# Antibody changes against the Bacteroidales ATP synthase epsilon chain

Target sequence: MLQLVIVSPSGVVSRTAVEKVSFPGEMGAFTVLQGHAPLVSGLVRGEIVYAADGREERVGIVGGFVKVCRDEVEACVEIDAAKN

Starting Fv, numbered sequentially along each chain: VH: EVQLVESGGGLVQPGGSLRLSCAASGYTFSTYMIHWVRQAPGKGLEWIGGIVIQIDAPIFSPKFKGRFTISADTSKNTAYLQMNSLRAEDTAVYYCARSELFKAMDYWGQGTLVTVSS VL: DIQMTQSPSSLSASVGDRVTITCRASSSSINSYLHWYQQKPGKAPKLLIYSTSKLQSGVPSRFSGSRSGTDFTLTISSLQPEDFATYYCQQNYFTTFPYTFGQGTKVEIK

Folding the sequences together gives this model.
Amino acid sequence: MLQLVIVSPSGVVSRTAVEKVSFPGEMGAFTVLQGHAPLVSGLVRGEIVYAADGREERVGIVGGFVKVCRDEVEACVEIDAAKN
Amino acid sequence: EVQLVESGGGLVQPGGSLRLSCAASGYTFSTYMIHWVRQAPGKGLEWIGGIVIQIDAPIFSPKFKGRFTISADTSKNTAYLQMNSLRAEDTAVYYCARSELFKAMDYWGQGTLVTVSS
Amino acid sequence: DIQMTQSPSSLSASVGDRVTITCRASSSSINSYLHWYQQKPGKAPKLLIYSTSKLQSGVPSRFSGSRSGTDFTLTISSLQPEDFATYYCQQNYFTTFPYTFGQGTKVEIK
């Protein structure tokens, strides 16, 4: 399981264990799975998508950054209030 | 009062290394970015990179990737610029500055001089 | 890279003059992510204007910023003795690196 944390300037948006998570990356959308190589990527406007308890969750963002290392996935984002 | 204080500048030979520190006070360190910006004598400002401290994620100008690294120690409210393989053209005043995510650099330190010379 | 081209590179003016400095972005994608800084000799830069037109706290109202397309303008409505400095524009459009400064505009006493 990946350990996903999404934070914004106003606090923690999500903290959960997931099998995969997709990001709107600066070079295109990408998905993180267990064993993913270390990565720091910029994020563009779009949605972070992950599954929790069999439900698809979507977090609308204006932009941000994500760091992936040893199955820890940490994103610092600006939330898109219009989509959430 | 927000303050940023750079230290660690000095004289270094070409090919050498130097670590700069940026000590922050007067605000919640972890919720801001720290940027490094340099200015060669008589020249303009050049962004080197920064760090999204909340997630410990450095970002860089492609020009400096591989030679410079940026880190932070939240227990000391301090960011660092590690400079390796220094060249004469790296001679500059090095500033640190803070910003919110995707916002302007609202507070700057007074800079520390790095001189790379034989 | 998004290039920021300032004009003029330097100017001479008298106290009381209206001064206009232009910064042209090489890409329209930067939107309002354009900021202006003032730097006096031997000192760190100081933020004046952020997000194109917003005045930083403590900055006198004689400073203003505006945009027309890819042209951004810093205006000093009535130049004061303390305004003789070098001015830089800077863009920080999200994850498009590097963040870049204009080459600077030196404002000198005539």

All structures and binding effects here are computational predictions, with no experimental measurements behind them.

## Candidate 1

Problem: The starting design is the first template. In CDR-H2, VH Ile55 packs against target Phe65, Glu74 and Cys76. Rate p.Ile55Arg as positive, negative or null for affinity.

Solution: Negative, the prediction says. No reliable pose emerges; a long, charged side chain probably suits this partly hydrophobic patch poorly.

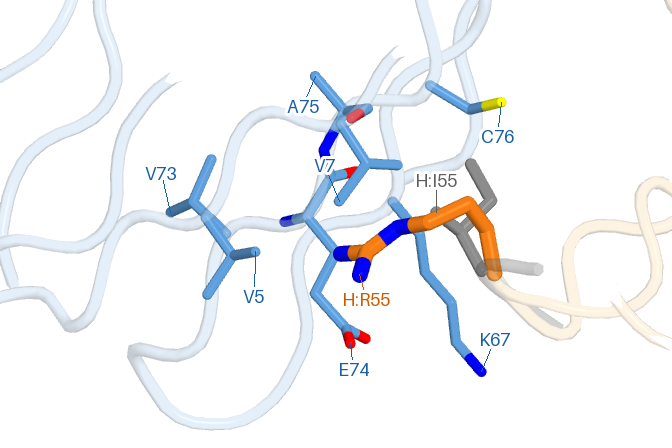
VH p.Ile55Arg overlaid on the template's pose near target Lys67, Glu74 and Cys76, with the old side chain gray, the new orange and the target blue. The close-ups each come from a single predicted structure, whose polar contacts are dashed; the text goes by what most predictions agree on, which may be fewer bonds.

## Candidate 2

Problem: VH Leu101 in CDR-H3 rests on target Phe65, Cys76 and Val77, which VL Tyr99 in CDR-L3 reaches only by grazing Phe65. Explain what VH p.Leu101Lys with VL p.Tyr99Phe does to binding.

Solution: The pair impairs predicted binding and leaves the pose uncertain. Burying lysine's charge may be costly, though neither change is isolated.

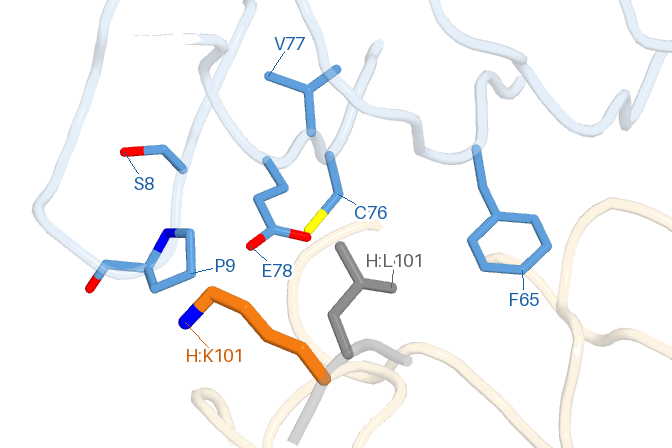
VH p.Leu101Lys overlaid near target Phe65, Cys76 and Val77.

## Candidate 3

Problem: VH Val52 (CDR-H2) and Leu101 both contact target Phe65 and Cys76, while VH Phe102 covers target Gly63, Gly64 and Phe65. What is the net effect of VH p.Val52Tyr, p.Leu101Trp and p.Phe102Ile?

Solution: A net loss in computed binding, without a dependable pose. Two added aromatics may crowd the site, while isoleucine lacks a flat face to lay over the glycines.

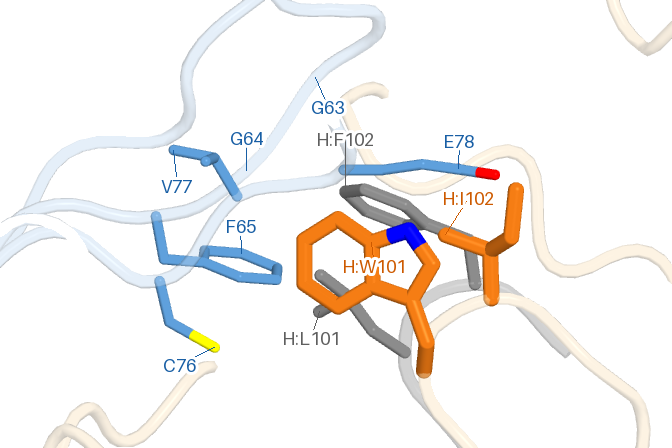
VH p.Leu101Trp and p.Phe102Ile overlaid near target Gly64, Phe65 and Cys76.

## Candidate 4

Problem: VH Pro58 makes no lasting contact. VL Thr95 hydrogen-bonds to target Glu26 and packs against Gly42 and Phe65. Predict the consequence of VH p.Pro58Thr with VL p.Thr95Phe.

Solution: Weaker engagement is expected, and the pose is unresolved. Losing the hydroxyl or proline's rigidity could contribute.

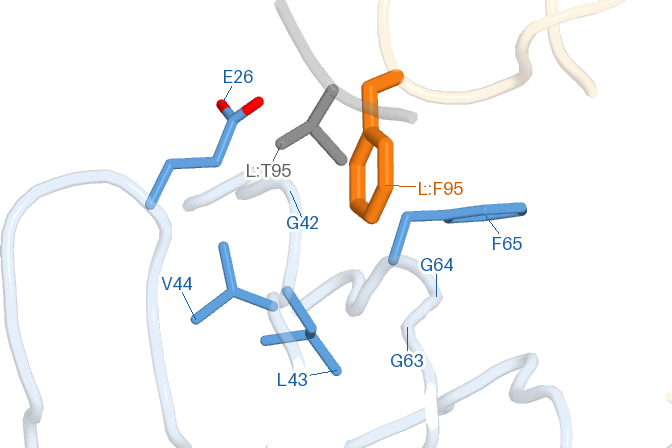
VL p.Thr95Phe near target Glu26, Gly42 and Phe65.

## Candidate 5

Problem: VH Val52 and VL Phe97 both lean on target Phe65. Do VH p.Val52Ile and VL p.Phe97Met strengthen the hold?

Solution: No, modelled binding weakens, with no trustworthy pose. VH position 52 may lack room for another carbon, but the changes cannot be separated.

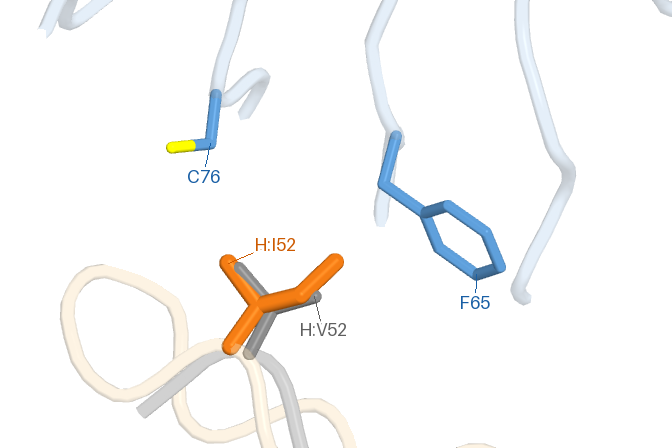
VH p.Val52Ile near target Phe65 and Cys76.

## Candidate 6

Problem: VH Asp56 forms a salt bridge and backbone hydrogen bond with target Lys67, and VL Tyr99 brushes target Phe65. Do VH p.Asp56Trp and VL p.Tyr99Lys improve binding, or are they a liability?

Solution: A predicted liability. The pose is doubtful, perhaps partly because tryptophan cannot keep the charge pairing.

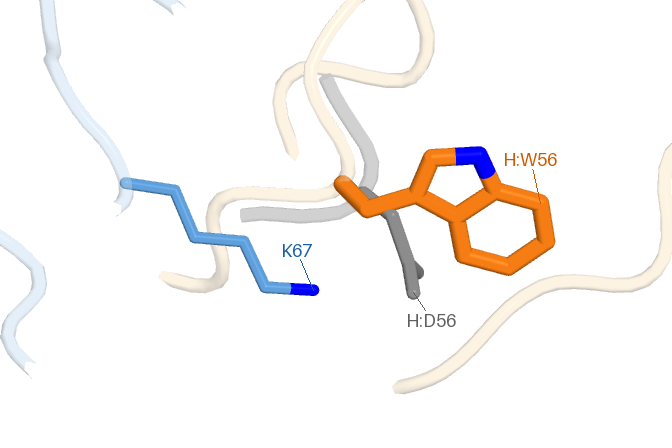
VH p.Asp56Trp overlaid near target Lys67.

## Candidate 7

Problem: VH Asp56 pairs with target Lys67, while VH Leu101 and VL Phe97 contact target Phe65. Rate VH p.Asp56Gly and p.Leu101Ser with VL p.Phe97Tyr for affinity.

Solution: Negative, as computed, with no convincing pose. Removing both a charge and hydrophobic bulk plausibly weakens the grip.

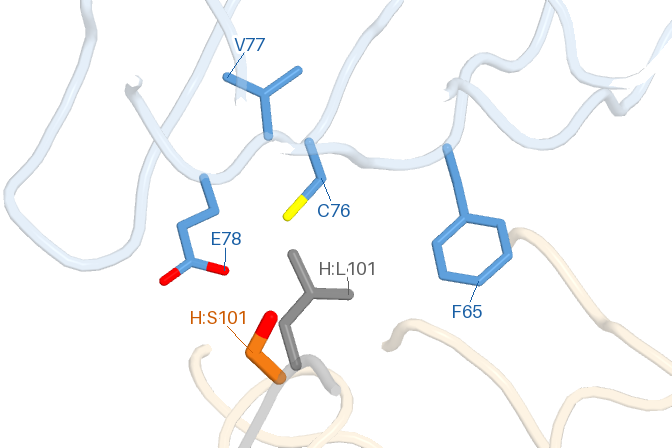
VH p.Leu101Ser overlaid near target Phe65, Cys76 and Val77.

## Candidate 8

Problem: VH Lys103 in CDR-H3 has no persistent target contact. Explain what p.Lys103Arg does to binding.

Solution: It enhances predicted binding, and this candidate becomes the template. Arginine forms a salt bridge with target Glu78, probably helped by its longer reach and broad guanidinium group. VL Thr95 loses contact with target Gly42.

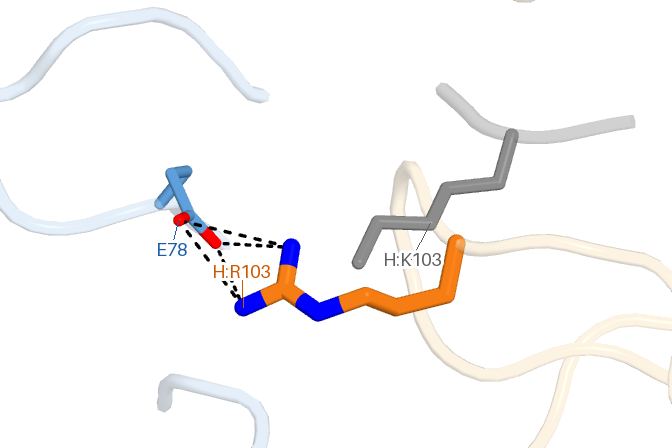
VH p.Lys103Arg beside target Glu78.

## Candidate 9

Problem: VL Tyr33 in CDR-L1 only skims target Glu78. What is the net effect of p.Tyr33Ala?

Solution: Essentially none on computed binding, so the template stays. Alanine makes no steady contact, and VH Val52 leaves target Cys76. Gains elsewhere may compensate: the VH Pro58 backbone bonds to target Lys67, VH Phe102 meets target Pro9, and VL Thr95 regains target Gly42.

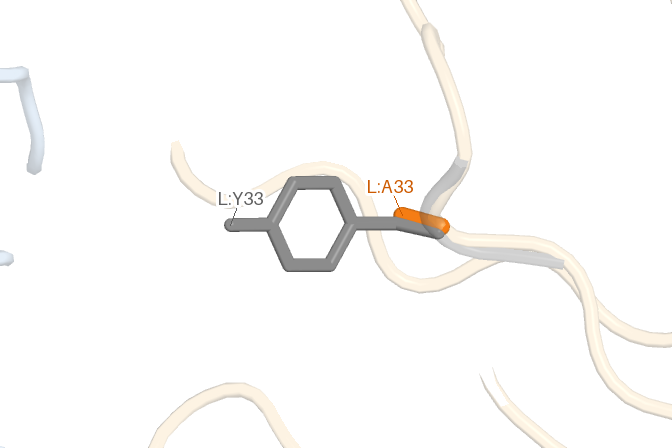
VL p.Tyr33Ala, with the template overlaid on the new pose and no target residue nearby.

## Candidate 10

Problem: VH Ala57 in CDR-H2 scarcely reaches target Val40, and VL Phe97 rests on target Phe65. Predict the consequence of VH p.Ala57Met with VL p.Phe97Met.

Solution: Much stronger engagement is expected, and both changes enter the template. VH Met57 packs against target Phe65, Lys67 and Glu74, while VL Met97 has no stable contact and VH Ile55 leaves target Glu74. Flexible, nonpolar Met57 plausibly fills space that alanine cannot, although it is never tested alone.

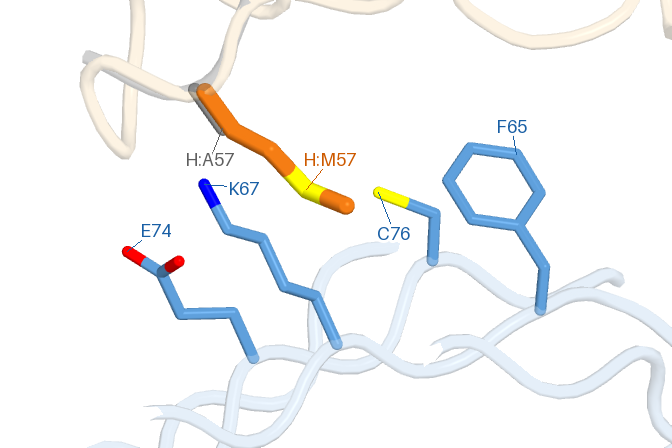
VH p.Ala57Met near target Phe65, Lys67 and Glu74, with the previous template overlaid.

## Candidate 11

Problem: VH Leu101 now sits against target Val7, Ser8, Pro9 and Cys76. Does p.Leu101Gly strengthen the hold?

Solution: No, modelled binding falls sharply, and no reliable pose remains. Glycine presumably leaves a cavity and loosens the loop.

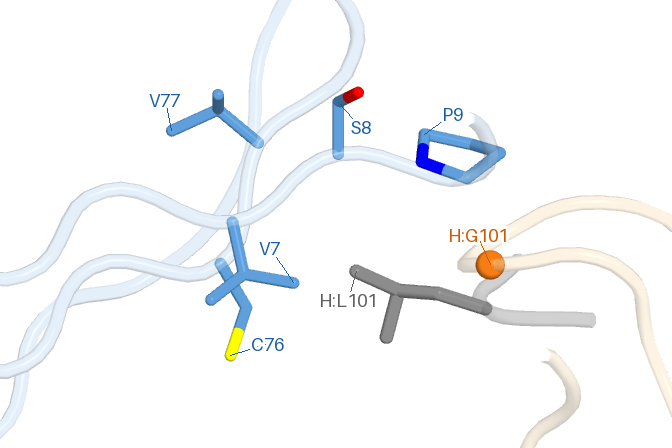
VH p.Leu101Gly near target Val7, Ser8, Pro9 and Cys76.

## Candidate 12

Problem: Neither VL Ile30 (CDR-L1) nor VL Lys54 (CDR-L2) steadily touches the target. Do p.Ile30Glu and p.Lys54Asn improve binding, or are they a liability?

Solution: They improve predicted binding and join the template. Neither new residue makes a steady contact, so the effect may be indirect. VL Phe94 trades packing on target Gly64 for a backbone hydrogen bond to it, and VL Thr96 reaches target Val40 and Ser41.

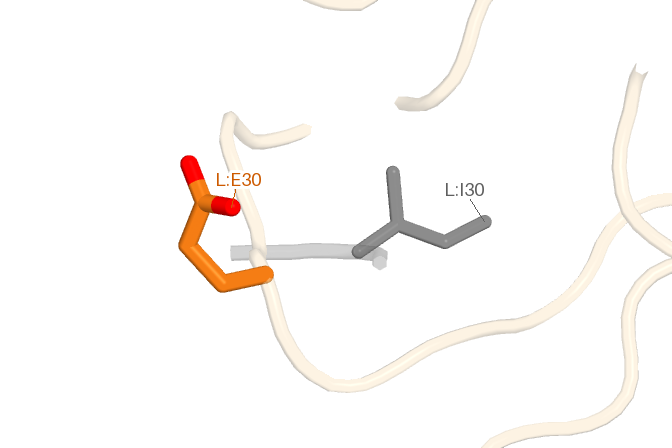
VL p.Ile30Glu, with the previous template overlaid and no target residue nearby.

## Candidate 13

Problem: VH Ile55 now contacts target Val5 and Val7. Besides its backbone bond, VL Phe94 in CDR-L3 covers target Val62, Gly63 and Glu78. Rate VH p.Ile55Val with VL p.Phe94Tyr for affinity.

Solution: Negative, by prediction. VL Tyr94 keeps those contacts, but VH Val55 swaps target Val7 for Glu74. VH Val52 gains target Cys76, and VL Thr96 loses target Val40. Reduced hydrophobic coverage may be responsible.

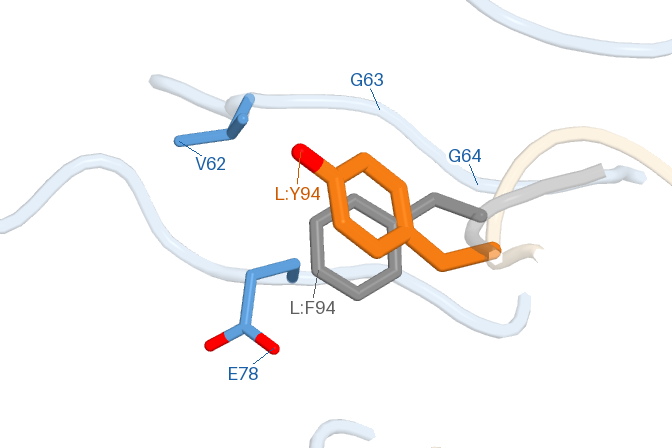
VL p.Phe94Tyr near target Val62, Gly63, Gly64 and Glu78.

## Candidate 14

Problem: VH Ile53 has no regular contact, VH Glu100 grazes target Pro9, and VL Phe94 lies along target Val62 to Gly64 and Glu78. Explain what VH p.Ile53Leu and p.Glu100Lys with VL p.Phe94Leu do to binding.

Solution: They enhance computed binding, and all three enter the template. The VH contacts are unchanged, and VL Leu94 keeps the packing but loses the backbone bond. These contacts do not explain the gain.

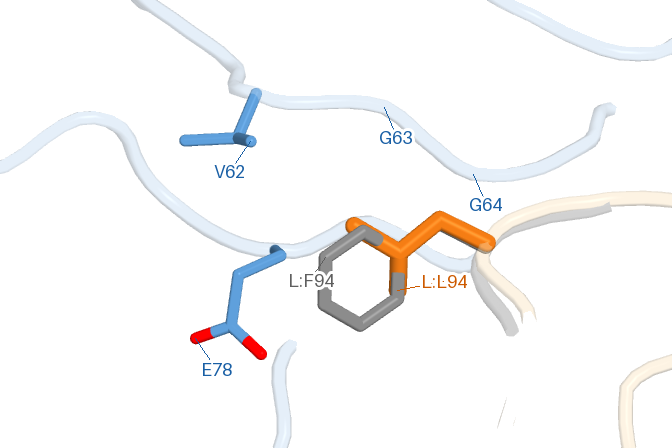
VL p.Phe94Leu near target Val62, Gly63, Gly64 and Glu78.

## Candidate 15

Problem: VH Val52 brushes target Val7 and Cys76, and VH Leu101 packs against both and Ser8. VH Phe102 covers target Gly64, Phe65, Cys76 and Val77. What is the net effect of VH p.Val52Trp, p.Leu101Met and p.Phe102Asp?

Solution: A large net loss in predicted binding, with an uncertain pose. Aspartate on a nonpolar surface near target Glu78 is one suspect, and tryptophan's bulk another.

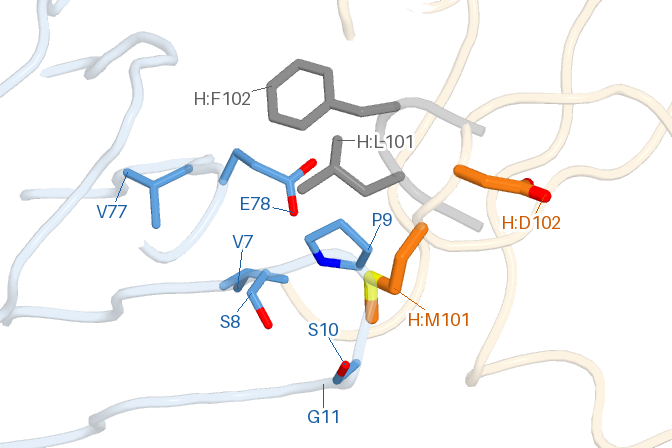
VH p.Leu101Met and p.Phe102Asp overlaid near target Val7, Val77 and Glu78.

## Candidate 16

Problem: VH Val52 and Leu101 border target Val7 and Cys76, while VL Leu94 contacts target Val62, Gly63 and Glu78. Predict the consequence of VH p.Val52Ile and p.Leu101Ser with VL p.Leu94Ser.

Solution: Far weaker engagement is expected, with no dependable pose. Two small, polar serines probably strip packing from both chains.

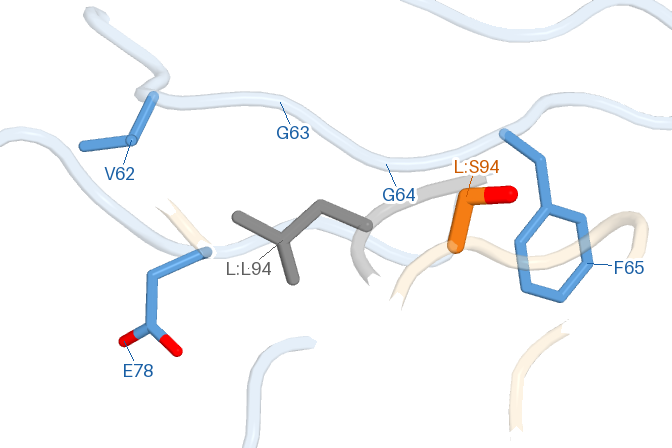
VL p.Leu94Ser overlaid near target Val62, Gly63 and Glu78.

## What the predictions favor

Candidate 14 is the best design, with a confidently modelled interface and far better predicted binding than the start. It carries the changes from candidates 8, 10, 12 and 14.

Final sequence: VH: EVQLVESGGGLVQPGGSLRLSCAASGYTFSTYMIHWVRQAPGKGLEWIGGIVLQIDMPIFSPKFKGRFTISADTSKNTAYLQMNSLRAEDTAVYYCARSKLFRAMDYWGQGTLVTVSS VL: DIQMTQSPSSLSASVGDRVTITCRASSSSENSYLHWYQQKPGKAPKLLIYSTSNLQSGVPSRFSGSRSGTDFTLTISSLQPEDFATYYCQQNYLTTMPYTFGQGTKVEIK

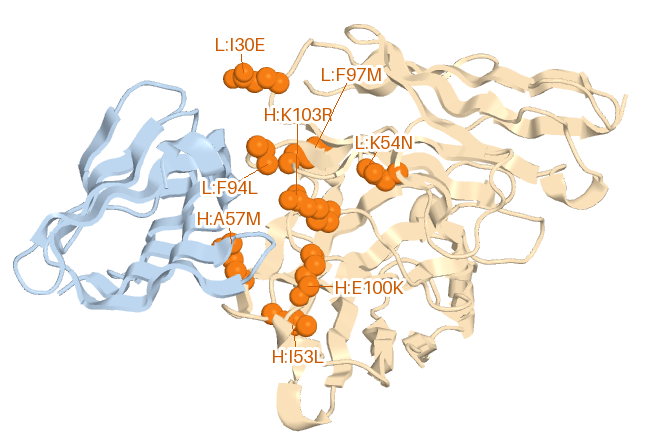
The final complex, with the target pale blue, the binder pale orange and changed side chains as orange spheres.

The predictions favor a hydrophobic center on the target's strands. VH Met57, Ile59 and Phe102 contact target Phe65, VH Ile55 and Leu101 cover target Val7, and VL Leu94 rests on target Val62 and Gly63.

Around that center they favor complementary polar groups. Target Glu78 takes a salt bridge from VH Arg103 and a hydrogen bond from VL Tyr33, though that tyrosine appears dispensable in candidate 9. In the final model, VL Glu30 also pairs with target Arg45, while VH Gln54 and VL Asn31 hydrogen-bond to target Arg15 and Val62, respectively.

They disfavor arginine at VH 55 and glycine at VH 101, each tested alone. Every candidate that enlarges VH Val52 or replaces VH Asp56, Leu101 or Phe102 also fares worse, although most combine several changes. The safest course is to keep charges and cavities out of the hydrophobic center.